Scientist: The surface this nanobody covers is a mix of helix, strand and loop on a DUF504 domain-containing protein from the DPANN group.

The target sequence is: MISIKDLLSRIRWDKNLNSEDYALYYFDRISKTLKKIRCSDIERVEGNFIIIKQQGKEISIPLHRIRRVEEEGVIVWQR

The starting binder is: QVQLQESGGGLVQPGGSLRLSCAASGTTFEDRTMGWYRQAPGKERELVASIFSDGYPNYAESVEGRFTISRDNVKNTLYLQMNSLKPEDTAMYYCRDFLTKSWGQGTQVTVSS

Here is the predicted structure of the unmutated complex.
Amino acid sequence: MISIKDLLSRIRWDKNLNSEDYALYYFDRISKTLKKIRCSDIERVEGNFIIIKQQGKEISIPLHRIRRVEEEGVIVWQR
Amino acid sequence: QVQLQESGGGLVQPGGSLRLSCAASGTTFEDRTMGWYRQAPGKERELVASIFSDGYPNYAESVEGRFTISRDNVKNTLYLQMNSLKPEDTAMYYCRDFLTKSWGQGTQVTVSS
């Protein structure tokens, strides 16, 4: 199984993949539910975190909380 | 227009092997991320294996060590070598091109004693 870090790097930088086609699901500790974000909404990857921007604020999500990645609704990675 | 055609399925006993092929027309596989998926009756379609543009493979845990994805850019063909087959591998197997989002028609693999 490819690591989530390597997968996200390929989704963001491979010219033959379109990051707008990919969604990731992470576990949110506060709501205790999976939350969906688009890979095209990732501002950057810093260390073991992804940084997304929501409503003008940067939110950091640890890579270990990502549970699933889908390409247009089809699972391409999961733990 | 890209067309994908799977072949190589069949009926095999547990512990047996099959090699699936996916031939493409209207495109080349050289710089494509491609994948094999499967769907058993009453289940969702699931990833089996994928191969990135640089040839790096990714496998579902349930098949890692038993299945091998590869491609032949000269023949424009994607392969899935399936060894040590189990009854739970019984499914319709599909080829997918991740850039064009195309699916093949599927080839049936049945593992039964």

What does that surface offer?

Colleague: It has hydrophobic side chains at I2, L17, V74 and V76, a positive R10, a polar loop around D14 and N16, and an acidic patch of D21, E71 and E72. All structures and binding effects here are computed, not measured in a laboratory. Numbering runs sequentially along each chain, with no antibody scheme, and every mutation is in the binder.

Scientist: The starting design is the current lead. Is the Y56V/R96L variant, changed in CDR2 and CDR3, a stronger binder?

Colleague: No, it's predicted to be weaker. Y56 rests against target I2 and R10, and R96 forms a salt bridge with target E71. Valine is smaller and leucine has no charge, but the variant's placement is uncertain, and I can't assign the loss to either mutation.

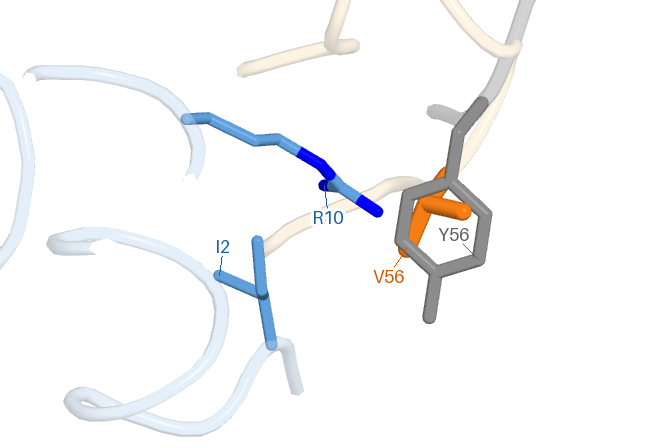
Y56V beside target I2 and R10, with the old side chain gray, the new one orange and target residues blue. Only one of the repeated predictions is pictured each time, with dashes for its possible hydrogen bonds; the description keeps to bonds found in a majority of the models.

Scientist: True or false: F98H, in CDR3, would outperform the current lead.

Colleague: False, the predictions tie. F98 leans on target L17, whereas histidine contacts target E71 and hydrogen-bonds to it. The polar gain may offset the hydrophobic loss, so the lead stays.

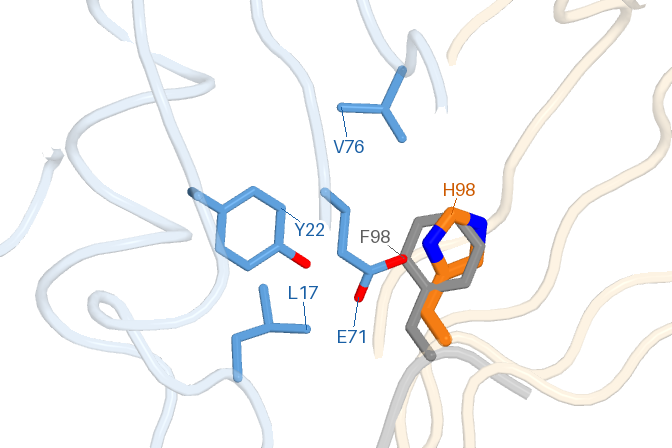
F98H with target L17, Y22, E71 and V76.

Scientist: Compare S53F, in CDR2, with the current lead. Which binds more tightly?

Colleague: Neither; they look equivalent in the models. Serine's hydrogen bond to target D14 gives way to a ring lying against that residue. Binder T33 and L99 also gain contacts with target N16, which perhaps compensates. We keep serine.

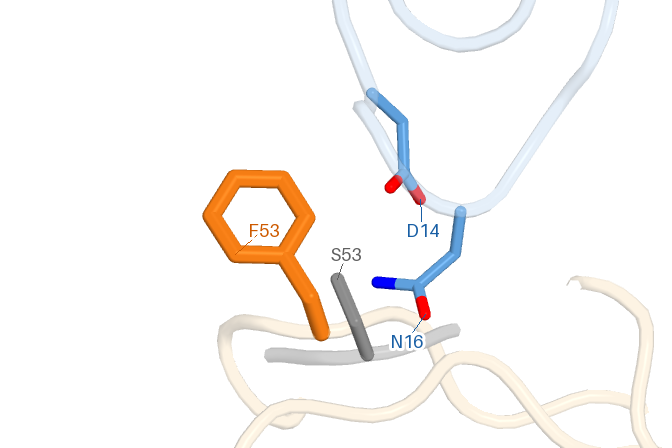
S53F with target D14 and N16.

Scientist: Does D54Y, next door, make this a better binder?

Colleague: No, a far worse one, as predicted. D54 forms a salt bridge with target R10, which a neutral, bulky tyrosine can't reproduce. The variant has no reliable docking position.

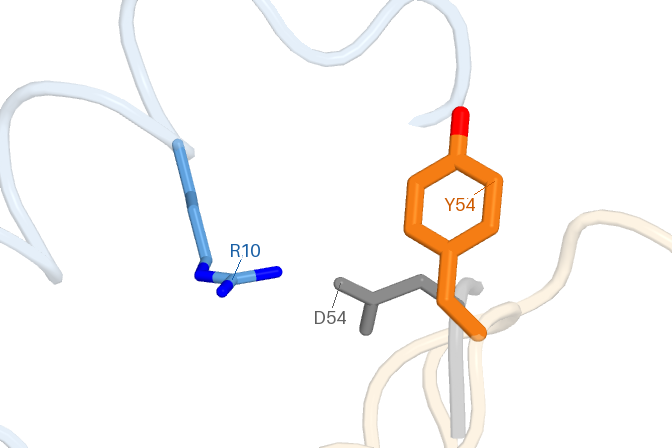
D54Y with target R10.

Scientist: Will the target be bound less tightly after F52Y/D54S, both in CDR2?

Colleague: Yes, the prediction is far less tightly. F52 sits against target I2 and R10. This trial adds a hydroxyl to that ring while removing the charge that pairs with R10. Either could be costly, and the new contacts can't be resolved.

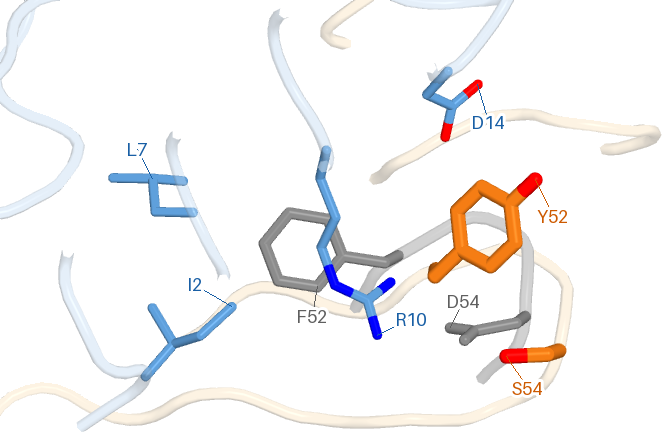
F52Y/D54S laid onto the earlier design's pose, with target I2, L7, R10 and D14.

Scientist: Would you expect F52H alone to destabilise the complex?

Colleague: Yes, it's likely destabilised, and by a lot. The model no longer settles on an arrangement. I infer that target I2 and the hydrocarbon stretch of R10 suit a nonpolar phenyl ring better than a smaller, polar imidazole.

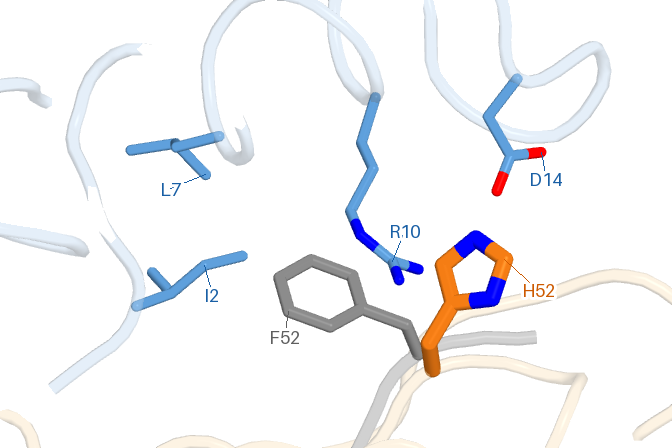
F52H laid onto the earlier design's pose, with target I2, L7, R10 and D14.

Scientist: Is the D54E variant a stronger binder?

Colleague: No, it's predicted to be weaker, though the drop is smaller than with tyrosine. Glutamate keeps the negative charge, yet the docking becomes uncertain. The salt bridge to target R10 probably depends on aspartate's shorter reach as well as its charge.

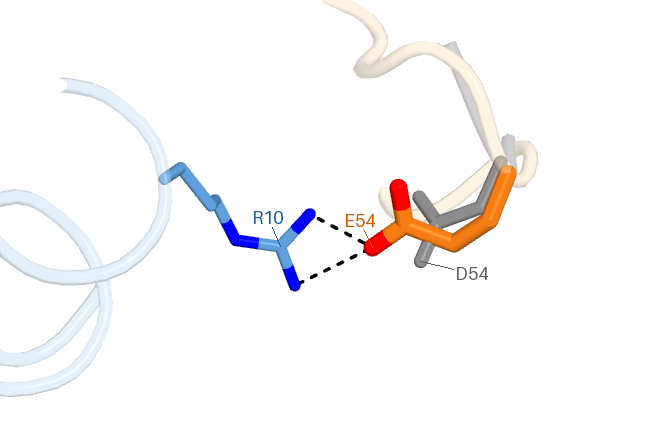
D54E with target R10.

Scientist: True or false: D54Y/R96D would outperform the current lead.

Colleague: False, it's expected to underperform badly. The charges that pair with target R10 and E71 are gone, and D96 would presumably repel E71, though no dependable structure emerges. D54Y alone already causes a large predicted loss, so R96D's share is unclear.

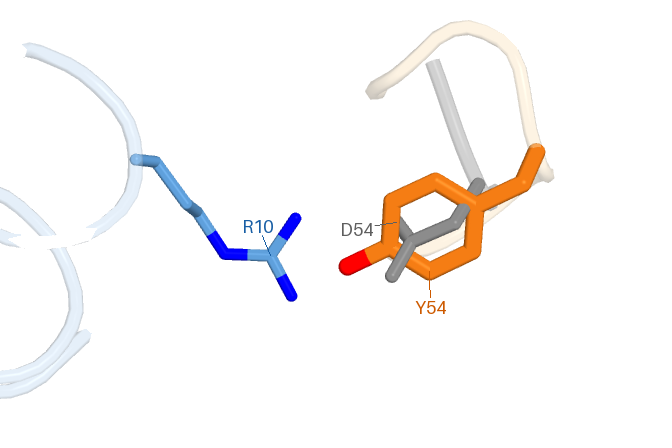
D54Y from the double variant, laid onto the earlier design's pose, with target R10.

Scientist: Compare P57I/F98Y, in CDR2 and CDR3, with the current lead. Which binds more tightly?

Colleague: The variant, by a wide predicted margin, and it becomes the current lead. Y98 keeps the contact with target L17 and also reaches E71. Binder T33 now hydrogen-bonds to target N16, while binder D31 loses its backbone bond there. Neither residue at 57 touches the target steadily, though replacing proline could let CDR2 settle differently. The trial doesn't separate the two mutations.

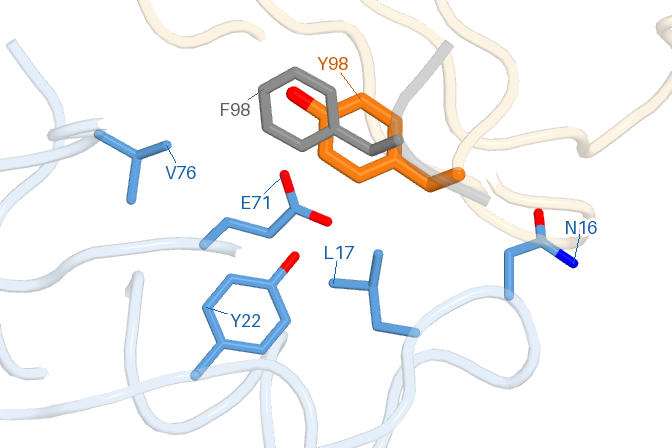
F98Y with target N16, L17, Y22, E71 and V76.

Scientist: Does R32Q/K101R, in CDR1 and CDR3, make this a better binder?

Colleague: No, a worse one in the prediction. Position 32 only grazes target N16 either way. Arginine keeps lysine's salt bridges to target D21 and E72, but leans on D21 instead of E72, and binder Y37 gains a hydrogen bond to target E71. These contacts don't explain the decline.

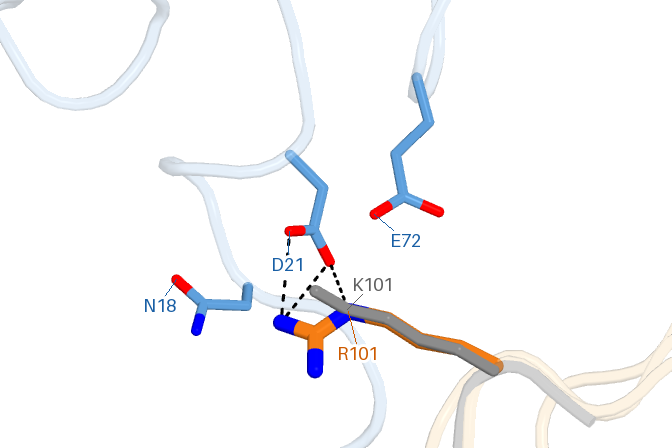
K101R with target N18, D21 and E72.

Scientist: Will the target be bound less tightly after K101H?

Colleague: Yes, less tightly, according to the model. Histidine hydrogen-bonds to target D21 and touches E72, but the salt bridges disappear. A short, mostly neutral side chain seems a poorer match for this acidic patch than lysine.

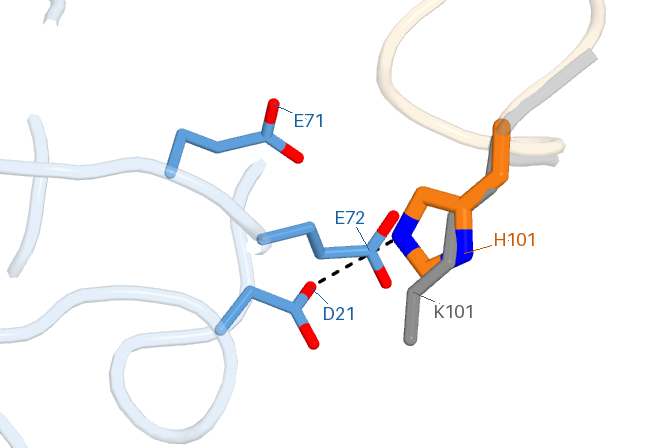
K101H with target D21, E71 and E72.

Scientist: Would you expect T33S, in CDR1, to destabilise the complex?

Colleague: No, it's likely stabilised, so this is now the current lead. Serine keeps threonine's hydrogen bonds to target D14 and N16 but gives up contact with L17. Binder Y37 gains a hydrogen bond to target E71, and binder N58 gains one to the backbone of target V76. Dropping the methyl may let the surfaces fit together better.

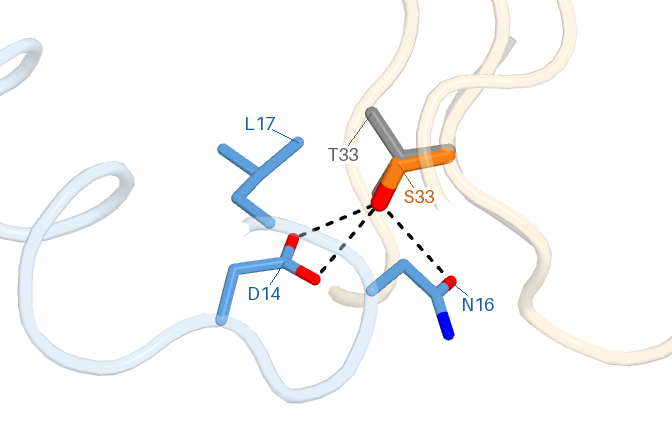
T33S with target D14, N16 and L17.

Scientist: Is the F52P/Y56R variant a stronger binder?

Colleague: No, it's predicted to be much weaker, with no clear binding position. In the current lead, F52 lies against target R10 and L17, while Y56 touches target I2 and R10 and hydrogen-bonds to D6. Proline removes a ring and constrains the backbone, and arginine brings positive charge near R10. Either might be responsible.

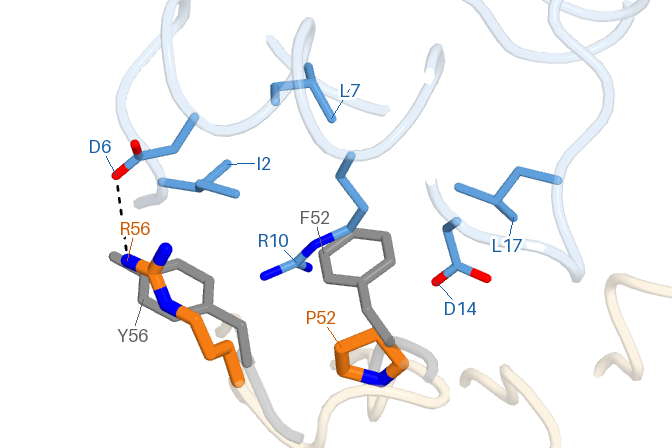
F52P/Y56R with target I2, D6, L7, R10, D14 and L17.

Scientist: True or false: S53R/K101P would outperform the current lead.

Colleague: False, it's predicted to fall far short. Proline loses K101's hold on target D21 and E72. The binder shifts, and R53 forms salt bridges with those acids instead of bonding to target D14. Binder S33 leaves target D14 and N16 for E71. The new pairings apparently can't replace the original arrangement.

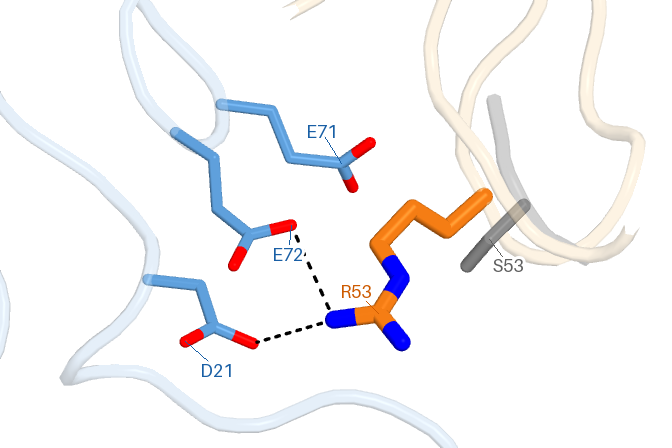
S53R with target D21, E71 and E72, the old binder laid onto the new pose.

Scientist: Compare Y59D/Y98F, in CDR2 and CDR3, with the current lead. Which binds more tightly?

Colleague: Neither; the predictions look equivalent, so the lead stays. Position 59 only brushes target M1, and binder E64 loses its hydrogen bond to M1's backbone. F98 keeps target L17 but loses E71. That cautions against crediting the earlier large gain to Y98's hydroxyl alone.

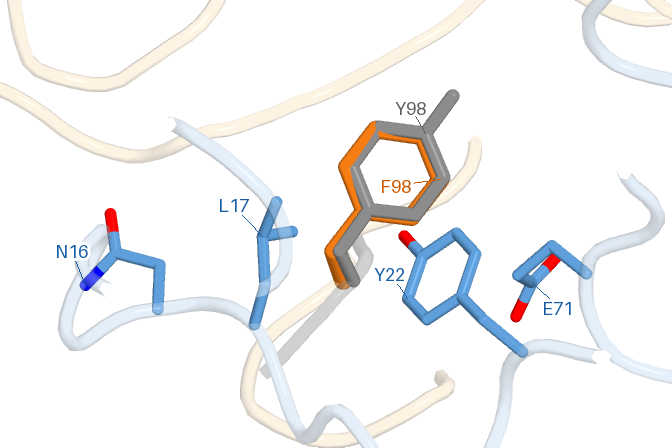
Y98F with target N16, L17, Y22 and E71.

Scientist: Does S53Y make this a better binder?

Colleague: No, the model makes it a worse one. Tyrosine rests on target D14 without serine's hydrogen bonds. Binder D31 regains its bond to target N16, but binder S33, Y56 and N58 lose bonds to target N16, D6 and V76 respectively. Phenylalanine was tolerated in the starting design, so the cost may lie in disturbing this lead's network more than in bulk itself.

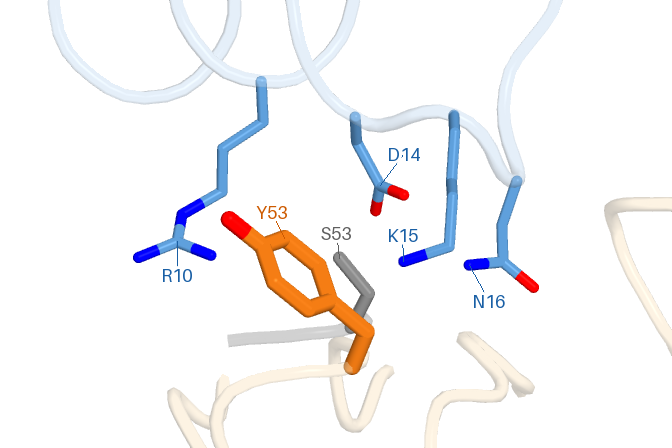
S53Y with target R10, D14, K15 and N16.

Scientist: Will the target be bound less tightly after S53E/Y56V?

Colleague: No, more tightly by prediction, and both mutations enter the current lead. E53 keeps the backbone hydrogen bond to target D14, lies against D14 and K15, and bonds to K15's backbone. That may outweigh having a like charge near D14. V56 still touches target I2 and R10, though the bond to D6 goes, as does binder E61's contact with target M1. Neither mutation is tested alone, but valine is evidently acceptable here, which casts some suspicion on R96L in the first trial.

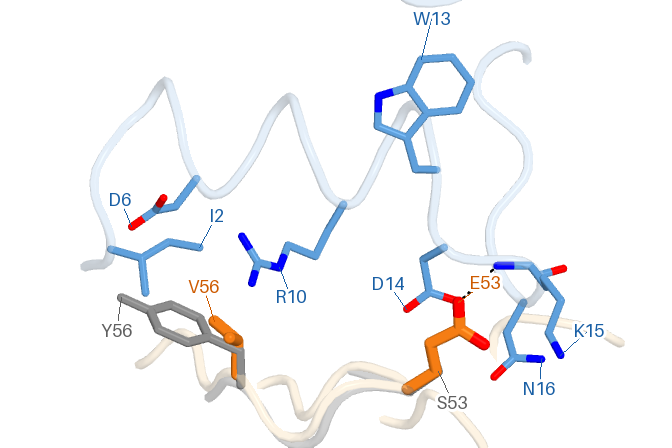
S53E/Y56V with target I2, D6, R10, W13, D14, K15 and N16.

Scientist: Would you expect R32W/I57Y, in CDR1 and CDR2, to destabilise the complex?

Colleague: Yes, it's likely destabilised, and severely. Before and after, position 32 only skims target N16, and position 57 target I2, so the contacts don't account for it. The large rings might alter the loops' shapes.

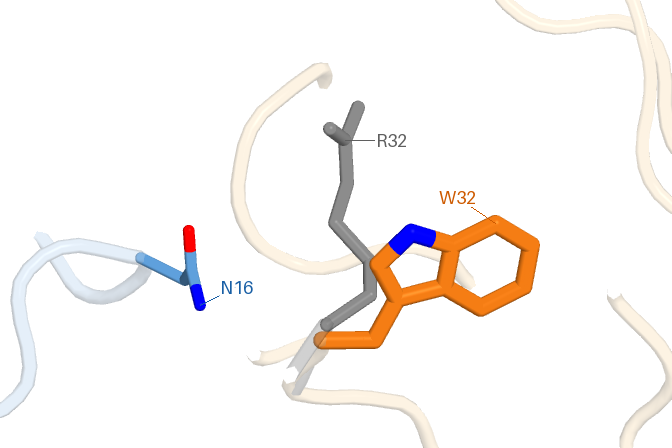
R32W with target N16.

Scientist: Which design is best overall?

Colleague: The one carrying T33S/S53E/Y56V/P57I/F98Y. It is predicted to bind far better than the start, with a confidently modelled interface.

Its sequence is: QVQLQESGGGLVQPGGSLRLSCAASGTTFEDRSMGWYRQAPGKERELVASIFEDGVINYAESVEGRFTISRDNVKNTLYLQMNSLKPEDTAMYYCRDYLTKSWGQGTQVTVSS

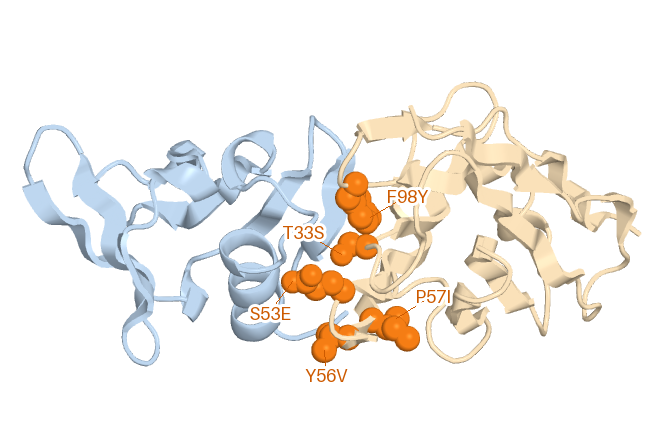
The whole final complex, target pale blue and binder pale orange, with side chains that differ from the start as orange spheres.

Scientist: So what does this target want from a binder?

Colleague: The predictions favor complementary charges: a short aspartate at binder position 54 for target R10, and R96 and K101 for the target's acidic patch. Beside target R10 and L17 they favor phenylalanine at 52, with tyrosine or phenylalanine at 98 also covering L17. Along the target's D14 to N16 loop, they favor a small hydroxyl side chain at 33. Glutamate at 53 with valine at 56 is favored as a pair, and isoleucine at 57 arrives together with Y98. Binder Y37, L47, N58, E64 and L99 complete the modelled interface but are never varied.

The predictions argue against neutralising or lengthening D54, putting histidine at 52 or 101, putting tyrosine at 53, or adding large rings at 32 and 57 together, even though those positions hardly meet the target.